# Designing an antibody Fv against a DUF397 domain-containing protein from Streptosporangiales

Target sequence: MTRSPALDHAYWHSCNGGQCVEVAVLDGKVWVRGSQDADGAVLPFSVDEWSDFIRGVKDGRFDLERLAPGA

Starting Fv, numbered sequentially along each chain: VH: QVQLLESGGKLVKPGGSLRLSCAASGFTFSDHDMIWIRQAPGKGLEWISYINALDGFSIYADSLMGRFTISRDNAKNSLYLQMNSLRTEDTAVYYCARQKVEEDPSGLYTIKLAHWGQGTLVTVSS VL: DIVMTQSPLSLPVTPGEPASISCRSSQSRRRRRRITYLEWYLQKPGQSPQLLIYLVSNRASGVPDRFSGSGSGTDFTLKISRVEAEDAGVYYCMQSRNQRYTFGGGTKVEIK

Backbone model:
Amino acid sequence: MTRSPALDHAYWHSCNGGQCVEVAVLDGKVWVRGSQDADGAVLPFSVDEWSDFIRGVKDGRFDLERLAPGA
Amino acid sequence: QVQLLESGGKLVKPGGSLRLSCAASGFTFSDHDMIWIRQAPGKGLEWISYINALDGFSIYADSLMGRFTISRDNAKNSLYLQMNSLRTEDTAVYYCARQKVEEDPSGLYTIKLAHWGQGTLVTVSS
Amino acid sequence: DIVMTQSPLSLPVTPGEPASISCRSSQSRRRRRRITYLEWYLQKPGQSPQLLIYLVSNRASGVPDRFSGSGSGTDFTLKISRVEAEDAGVYYCMQSRNQRYTFGGGTKVEIK
Repeated sequence: MTRSPALDHAYWHSCNGGQCVEVAVLDGKVWVRGSQDADGAVLPFSVDEWSDFIRGVKDGRFDLERLAPGA
Repeated sequence: QVQLLESGGKLVKPGGSLRLSCAASGFTFSDHDMIWIRQAPGKGLEWISYINALDGFSIYADSLMGRFTISRDNAKNSLYLQMNSLRTEDTAVYYCARQKVEEDPSGLYTIKLAHWGQGTLVTVSS
Repeated sequence: DIVMTQSPLSLPVTPGEPASISCRSSQSRRRRRRITYLEWYLQKPGQSPQLLIYLVSNRASGVPDRFSGSGSGTDFTLKISRVEAEDAGVYYCMQSRNQRYTFGGGTKVEIK
């Protein structure tokens, strides 16, 4: 069963020309998908959730060395 | 009860400028991306421009050559189209339309362009 | 850029008879792209366009079941099983990608 891409209409931004996490802003929400997952889900986030996520990214909160379980 | 009402269409001379407005009601305007589409008399539909609800990111048809600017004022529930350096081929009825993302019964998101205004006529003539 | 070509340009129809309208995409690039968001619109005389079909084959709210859409890839069809007088007007197909929209040239359906 082939699943149609749900939001191919949207203007998707990628960190590497389409071989990365892809992000779109559409109808007041932020949408996220994987560029290499033809059957993958598309995830909606509120503007506030996305803003908080980006702040955490800039603060290094999601760097790989910080995501490992601590002691 | 989504309503879109365009205004500002009138007769202008070539080389002139004109600003169109689209007043929105019956929905949360700031949650929706918006579109301008035009139709020359006796001709087909032509997409002109798109504007994002959040950051105002805008896309234009290549044929406009930078002469038009789409904008929005979410506090006033209004969409605008600034038209400069008008030419006779810009004579058309101008429609605004609302884009809407909907979730279908299977849980997939779809996009529809189901609500259009009634249009406003712009005539560019000497 | 994608071009959407409709045929026929004009379609006179006797009431009660079927009608069929074709819409084809063409692209100037080496790599062809499949159309995934295709809609059909009817513009009745003196009115703004109204949505009939979205996502190739889904009828919009209030659209009679005599209207059906089909197709995939680059070739799409709108069918009216039995044309009624109220179906007169200009039919447009439309595709969208990257927030850009492209309309077909239109098919005028006239009731004889």

All structures and outcomes here are computed from a predicted interface, not measured.

## Design 1

How would binding shift with heavy-chain Asp33Ser + light-chain Arg34Lys? It would likely weaken. The mutations remove a negative charge from CDR-H1 and keep a positive one in CDR-L1. Neither this design nor the starting Fv docks reliably, so contacts cannot explain the drop. The starting Fv serves as the reference until a design improves on it.

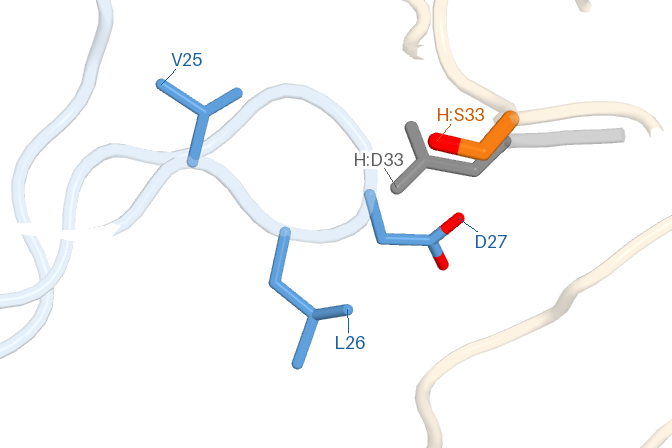
Heavy-chain Asp33Ser with target Val25, Leu26 and Asp27; close-ups show the old side chain in gray, the new in orange and target residues in blue. The close-ups each come from a single predicted structure, whose polar contacts are dashed; only those that persist from model to model count as bonds in the text.

## Design 2

Is heavy-chain Asp33Glu + light-chain Ser96Ile a gain-of-affinity pair? No, predicted affinity falls. Glutamate lengthens the CDR-H1 acid, while isoleucine adds hydrophobic bulk to CDR-L3. With the binding mode uncertain, neither can be singled out.

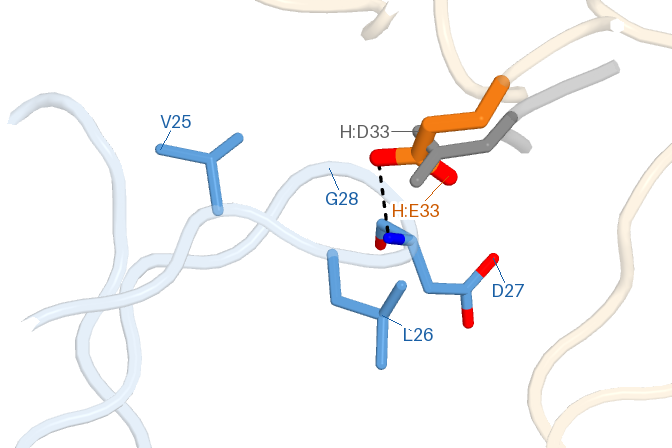
Heavy-chain Asp33Glu with target Val25, Leu26, Asp27 and Gly28.

## Design 3

Is the binder improved by heavy-chain Tyr50Leu + Asn52Trp? It appears not; modelled binding worsens. CDR-H2 loses an aromatic side chain at one position and gains a larger one nearby, but there is no dependable pose in which to judge their fit.

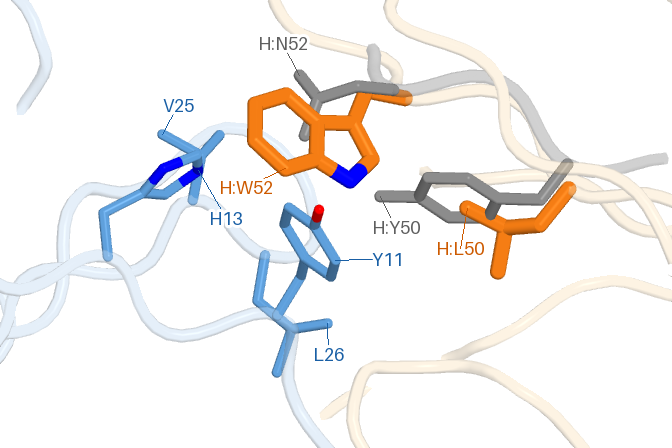
Heavy-chain Tyr50Leu + Asn52Trp with target Tyr11, His13, Val25 and Leu26.

## Design 4

Is heavy-chain Asn52Asp + light-chain Asn98Tyr neutral for binding? No, it is predicted to be detrimental. CDR-H2 acquires a negative charge and CDR-L3 an aromatic ring. Docking remains unsettled, leaving the cause open.

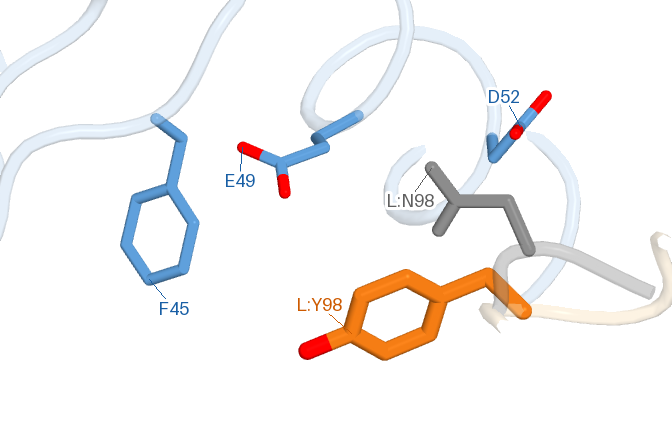
Light-chain Asn98Tyr with target Phe45, Glu49 and Asp52, the old binder overlaid on the new pose.

## Design 5

How would binding respond to heavy-chain Asp31Asn + light-chain Thr36Val? It would probably not shift. Both mutations roughly preserve shape, removing a charge from CDR-H1 and a hydroxyl from CDR-L1. No clear pose emerges, and the reference stays.

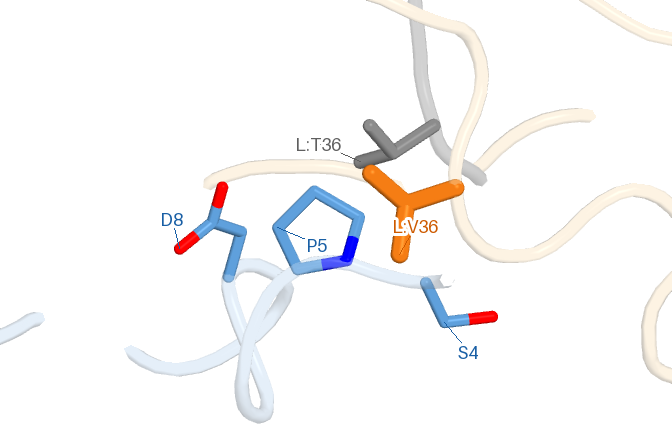
Light-chain Thr36Val with target Ser4, Pro5 and Asp8.

## Design 6

Is heavy-chain Thr110Val a gain-of-affinity mutation? No, computed affinity is about unchanged. Exchanging a hydroxyl for a methyl in CDR-H3 leaves the Fv's placement just as uncertain.

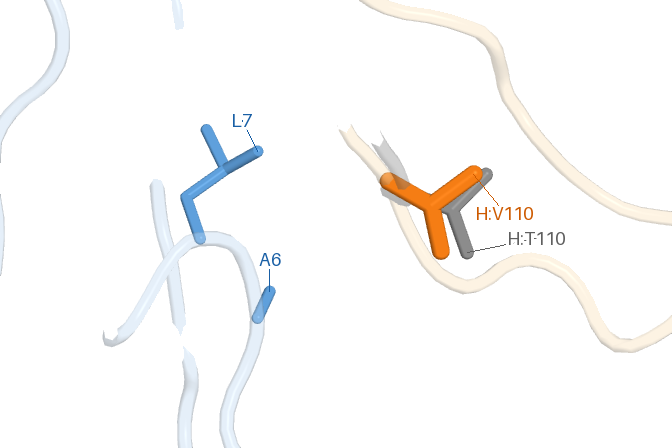
Heavy-chain Thr110Val with target Ala6 and Leu7.

## Design 7

Does heavy-chain Tyr109Ser improve the binder? It appears not; predicted binding weakens. This lone mutation strips a ring from CDR-H3, suggesting that the large side chain is useful, although no trustworthy contacts show how.

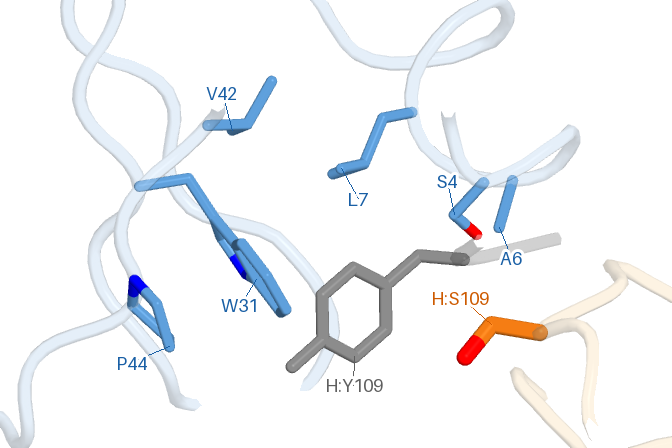
Heavy-chain Tyr109Ser with target Ser4, Ala6, Leu7, Trp31, Val42 and Pro44.

## Design 8

Is light-chain Arg34Phe + Asn98Ile a neutral change? No, the prediction is unfavorable. Hydrophobic side chains replace a charged one in CDR-L1 and a polar one in CDR-L3. The complex is too poorly defined to say why this hurts.

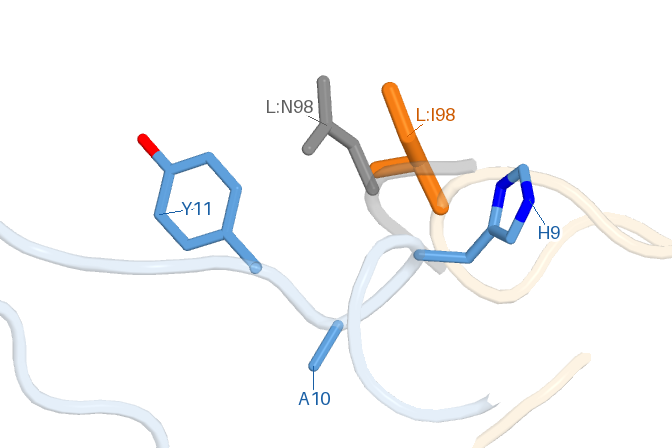
Light-chain Asn98Ile with target His9, Ala10 and Tyr11.

## Design 9

How would binding shift with heavy-chain Gln99His? It would probably strengthen. The Fv had no settled pose with glutamine, but now His99 in CDR-H3 rests against target Leu26 and hydrogen-bonds to target Asp27. Histidine combines a flat ring with polar nitrogens, which plausibly suits a hydrophobic strand residue followed by an acidic loop residue. This design becomes the reference.

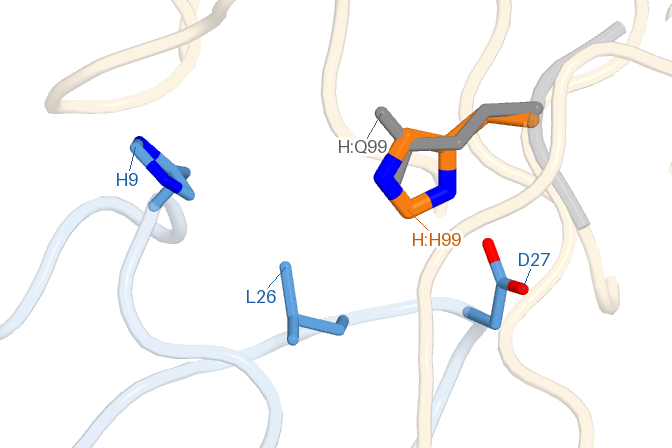
Heavy-chain Gln99His with target His9, Leu26 and Asp27.

## Design 10

Does heavy-chain Asp33His + light-chain Arg33Tyr raise affinity? No, predicted affinity drops sharply and the pose becomes unreliable. In the reference, heavy-chain Asp33 lies against target Leu26 and hydrogen-bonds with target Asp27, despite their shared charge. Light-chain Arg33 in CDR-L1 forms a salt bridge with target Asp8, though it also sits near the target's own Arg33. The mutations remove both like-charge pairings, but losing the hydrogen bonding, the salt bridge or both may cost more.

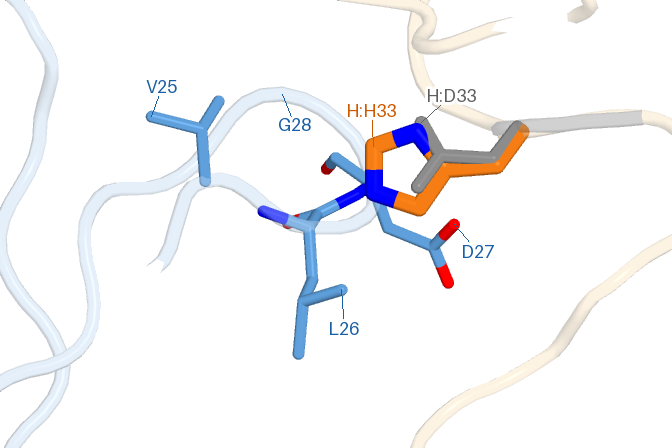
Heavy-chain Asp33His overlaid on the reference pose, with target Val25, Leu26, Asp27 and Gly28.

## Design 11

Is the binder improved by heavy-chain Leu108Asn + Ile111His? It appears so in the prediction. In CDR-H3, Leu108 lay against target Ser4 and Ala6, whereas Asn108 only grazes target Arg3. Position 111 switches partners from target Leu7 to His9.

Heavy-chain His99 also gains a hydrogen bond to target His9, and light-chain Gln99 reaches target Leu26 and the backbone of Tyr11, although heavy-chain Phe57 loses contact with Tyr11. A better fit around target His9 may explain the gain, but neither mutation is tested alone. Both enter the reference.

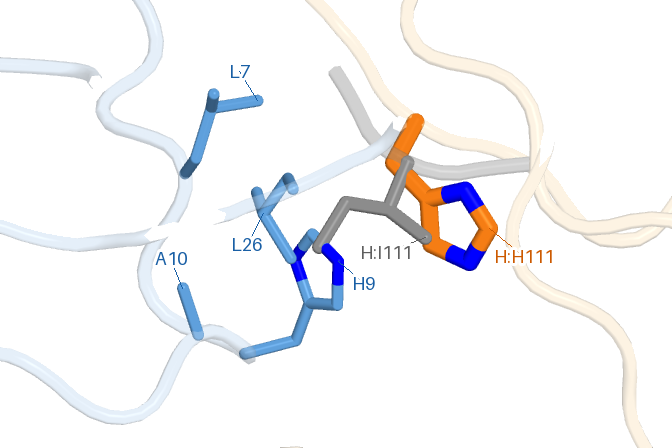
Heavy-chain Ile111His with target Leu7, His9, Ala10 and Leu26.

## Design 12

Is heavy-chain Lys100Gly + light-chain Thr36Arg neutral? No, it is predicted to be highly detrimental, leaving no dependable pose. Lys100 in CDR-H3 only brushed target Asp27, and Thr36 in CDR-L1 only brushed target Asp8. Such light contacts do not explain the loss. Glycine might loosen its loop, or arginine might crowd an already strongly positive CDR-L1.

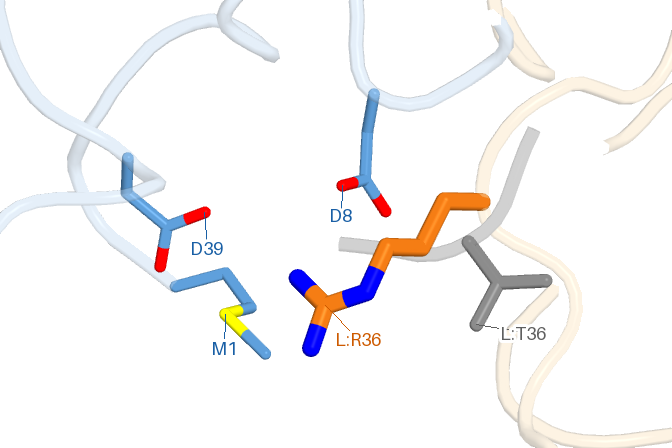
Light-chain Thr36Arg with target Met1, Asp8 and Asp39.

## Design 13

What would heavy-chain His111Thr + light-chain Arg31Leu do to binding? It would likely weaken. Thr111 keeps histidine's contact with target His9 and adds target Leu7, while CDR-L1 position 31 has no lasting target contact in either form. Light-chain Arg33 now hydrogen-bonds to the backbone of target Gly34 but presses against target Arg33. That repulsion, or the loss of the histidine ring, could outweigh the added contacts.

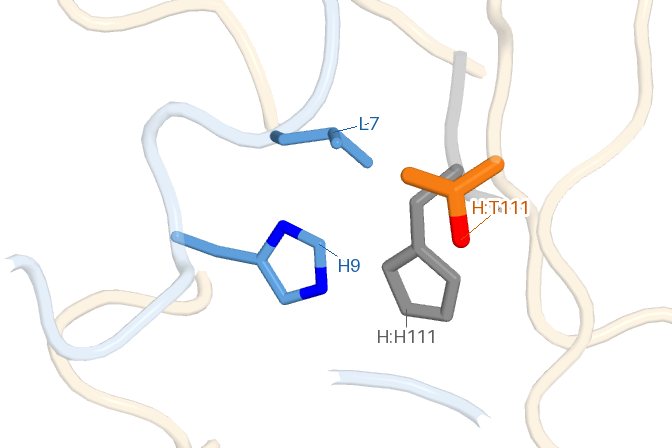
Heavy-chain His111Thr with target Leu7 and His9.

## Design 14

Is heavy-chain Asn52Leu + light-chain Tyr37Thr a gain-of-affinity pair? Yes, predicted affinity improves. Asn52 in CDR-H2 only skimmed target Val25 and Leu26, whereas leucine settles against Val25, a good hydrophobic match. In CDR-L1, Tyr37 contacted target His9, and the smaller threonine meets both Asp8 and His9.

Light-chain Arg32 now reaches target Gln36, and light-chain Arg33 forms a salt bridge with target Asp8 while lying near target Arg33. The smaller residue may let CDR-L1 seat more closely, though the credit belongs to the pair. Both mutations join the reference.

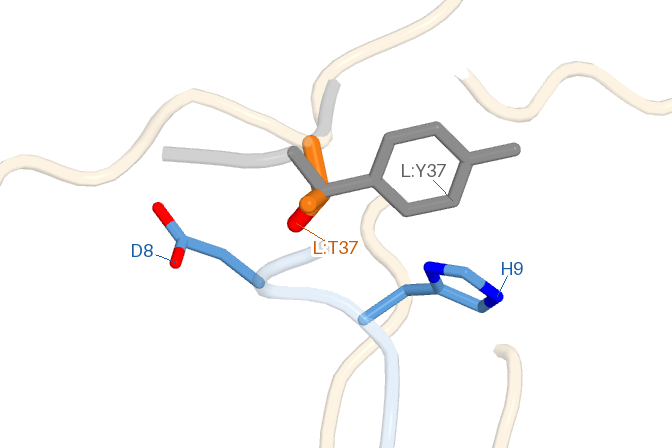
Light-chain Tyr37Thr with target Asp8 and His9.

## Design 15

Is the binder improved by heavy-chain Lys100Gly + Thr110Val? It appears not; the prediction hardly changes, and the reference stays. Position 100 still only grazes target Asp27, while position 110 trades a faint touch on target Leu7 for firmer contact with Pro5.

Heavy-chain His99 draws against target Asp27, but heavy-chain Val101 and Asn108 lose their packing with target Leu26 and Ser4, respectively, and light-chain Thr36 loses a hydrogen bond to target Asp8. These shifts may cancel. Tolerance of Gly100 here points toward Thr36Arg as the problem in design 12, although the backgrounds differ.

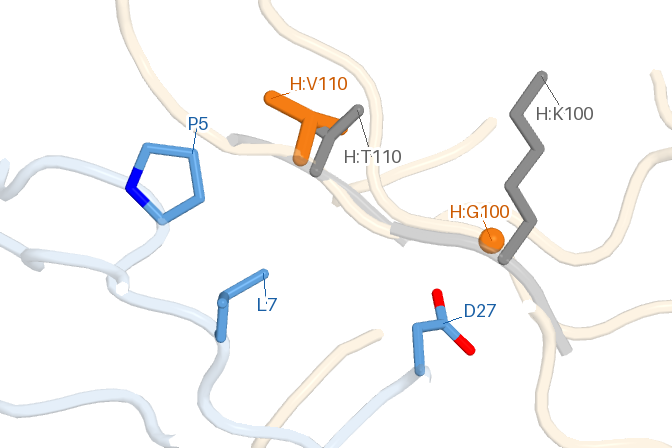
Heavy-chain Lys100Gly + Thr110Val with target Pro5, Leu7 and Asp27.

## Design 16

Is heavy-chain Asp33Ser neutral on its own? No, it is predicted to be severely detrimental, and the pose is no longer reliable. Asp33 sits against target Leu26 and hydrogen-bonds with target Asp27, using backbone atoms on both sides. Serine relieves the like-charge pairing but may be too short to preserve this arrangement. Designs carrying glutamate or histidine here also fared worse, suggesting that aspartate's particular geometry matters.

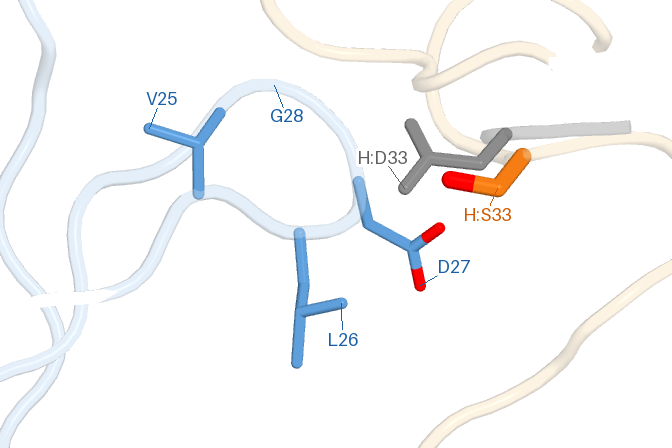
Heavy-chain Asp33Ser overlaid on the reference pose, with target Val25, Leu26, Asp27 and Gly28.

## Design 17

How would binding shift with heavy-chain Tyr109Asp? It would likely weaken greatly, with no clear pose remaining. Tyr109 covers a hydrophobic patch formed by target Leu7, Trp31 and Pro44. Aspartate offers little nonpolar surface and is costly to bury. Since serine also hurt in design 7, loss of the ring is the likely common cause.

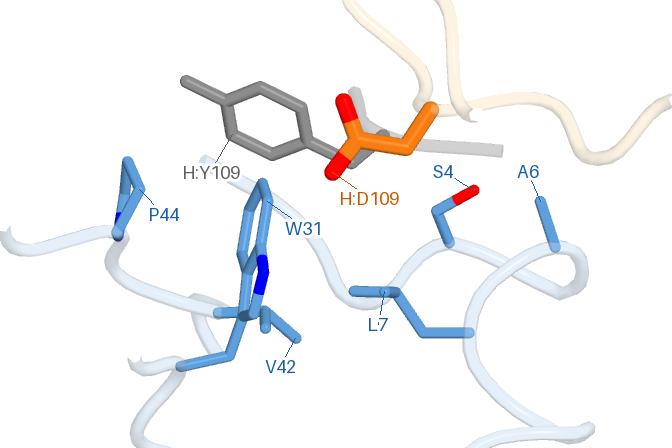
Heavy-chain Tyr109Asp with target Ser4, Ala6, Leu7, Trp31, Val42 and Pro44.

## Design 18

Does heavy-chain Tyr50Asp + light-chain Ser96Met raise affinity? No, computed affinity falls steeply and docking becomes uncertain. Tyr50 in CDR-H2 and Ser96 in CDR-L3 make only glancing contact with target Leu26 and His9, respectively, which does not account for the loss. A charge near Leu26 or extra bulk near His9 might disturb the fit.

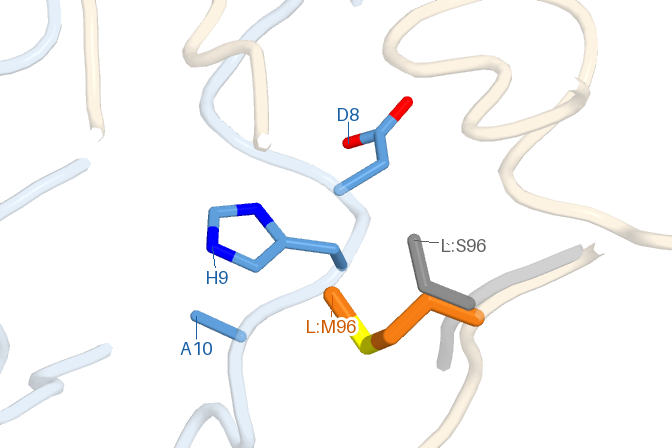
Light-chain Ser96Met overlaid on the reference pose, with target Asp8, His9 and Ala10.

## What this target wants

Design 14 is the best overall, carrying heavy-chain Asn52Leu + Gln99His + Leu108Asn + Ile111His and light-chain Tyr37Thr. It is predicted to bind far better than the starting Fv, with moderate confidence in its interface.

Its sequence: VH: QVQLLESGGKLVKPGGSLRLSCAASGFTFSDHDMIWIRQAPGKGLEWISYILALDGFSIYADSLMGRFTISRDNAKNSLYLQMNSLRTEDTAVYYCARHKVEEDPSGNYTHKLAHWGQGTLVTVSS VL: DIVMTQSPLSLPVTPGEPASISCRSSQSRRRRRRITTLEWYLQKPGQSPQLLIYLVSNRASGVPDRFSGSGSGTDFTLKISRVEAEDAGVYYCMQSRNQRYTFGGGTKVEIK

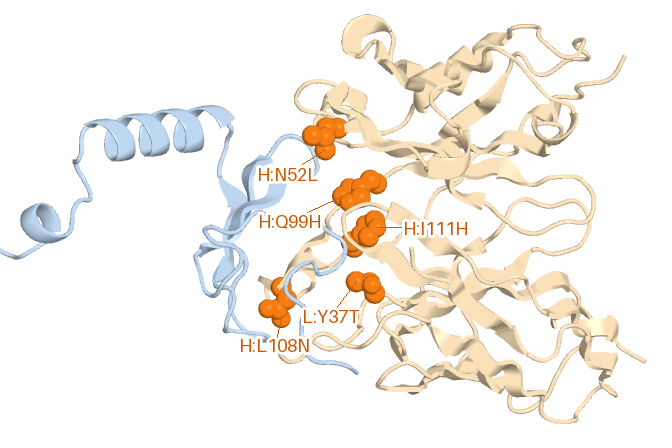
The final complex, with the target pale blue, the binder pale orange and side chains that differ from the start as orange spheres.

At target Leu26 and Asp27, the predictions favor heavy-chain His99 and Asp33, which combine close packing with hydrogen bonding. Hydrophobic surfaces take matching heavy-chain residues: aromatic Tyr109 over target Leu7, Trp31 and Pro44, Val101 against Leu7, Leu26 and Trp31, and Leu52 and Leu54 against Val25.

Along the target's N-terminal loop, the favored partners are mostly polar. Heavy-chain Asn108 hydrogen-bonds to target Ser4, and heavy-chain His111 meets target His9. Compact light-chain Thr36 and Thr37 and positive light-chain Arg33 engage target Asp8, while light-chain Asn98 and Gln99 pair with the backbone of target His9.

The predictions argue most clearly against replacing heavy-chain Asp33 merely to relieve a like charge, and against small polar residues at heavy-chain 109. With less certainty, because they come from paired mutations, they also discourage arginine at light-chain 36, bulk at light-chain 96 and replacing heavy-chain Tyr50.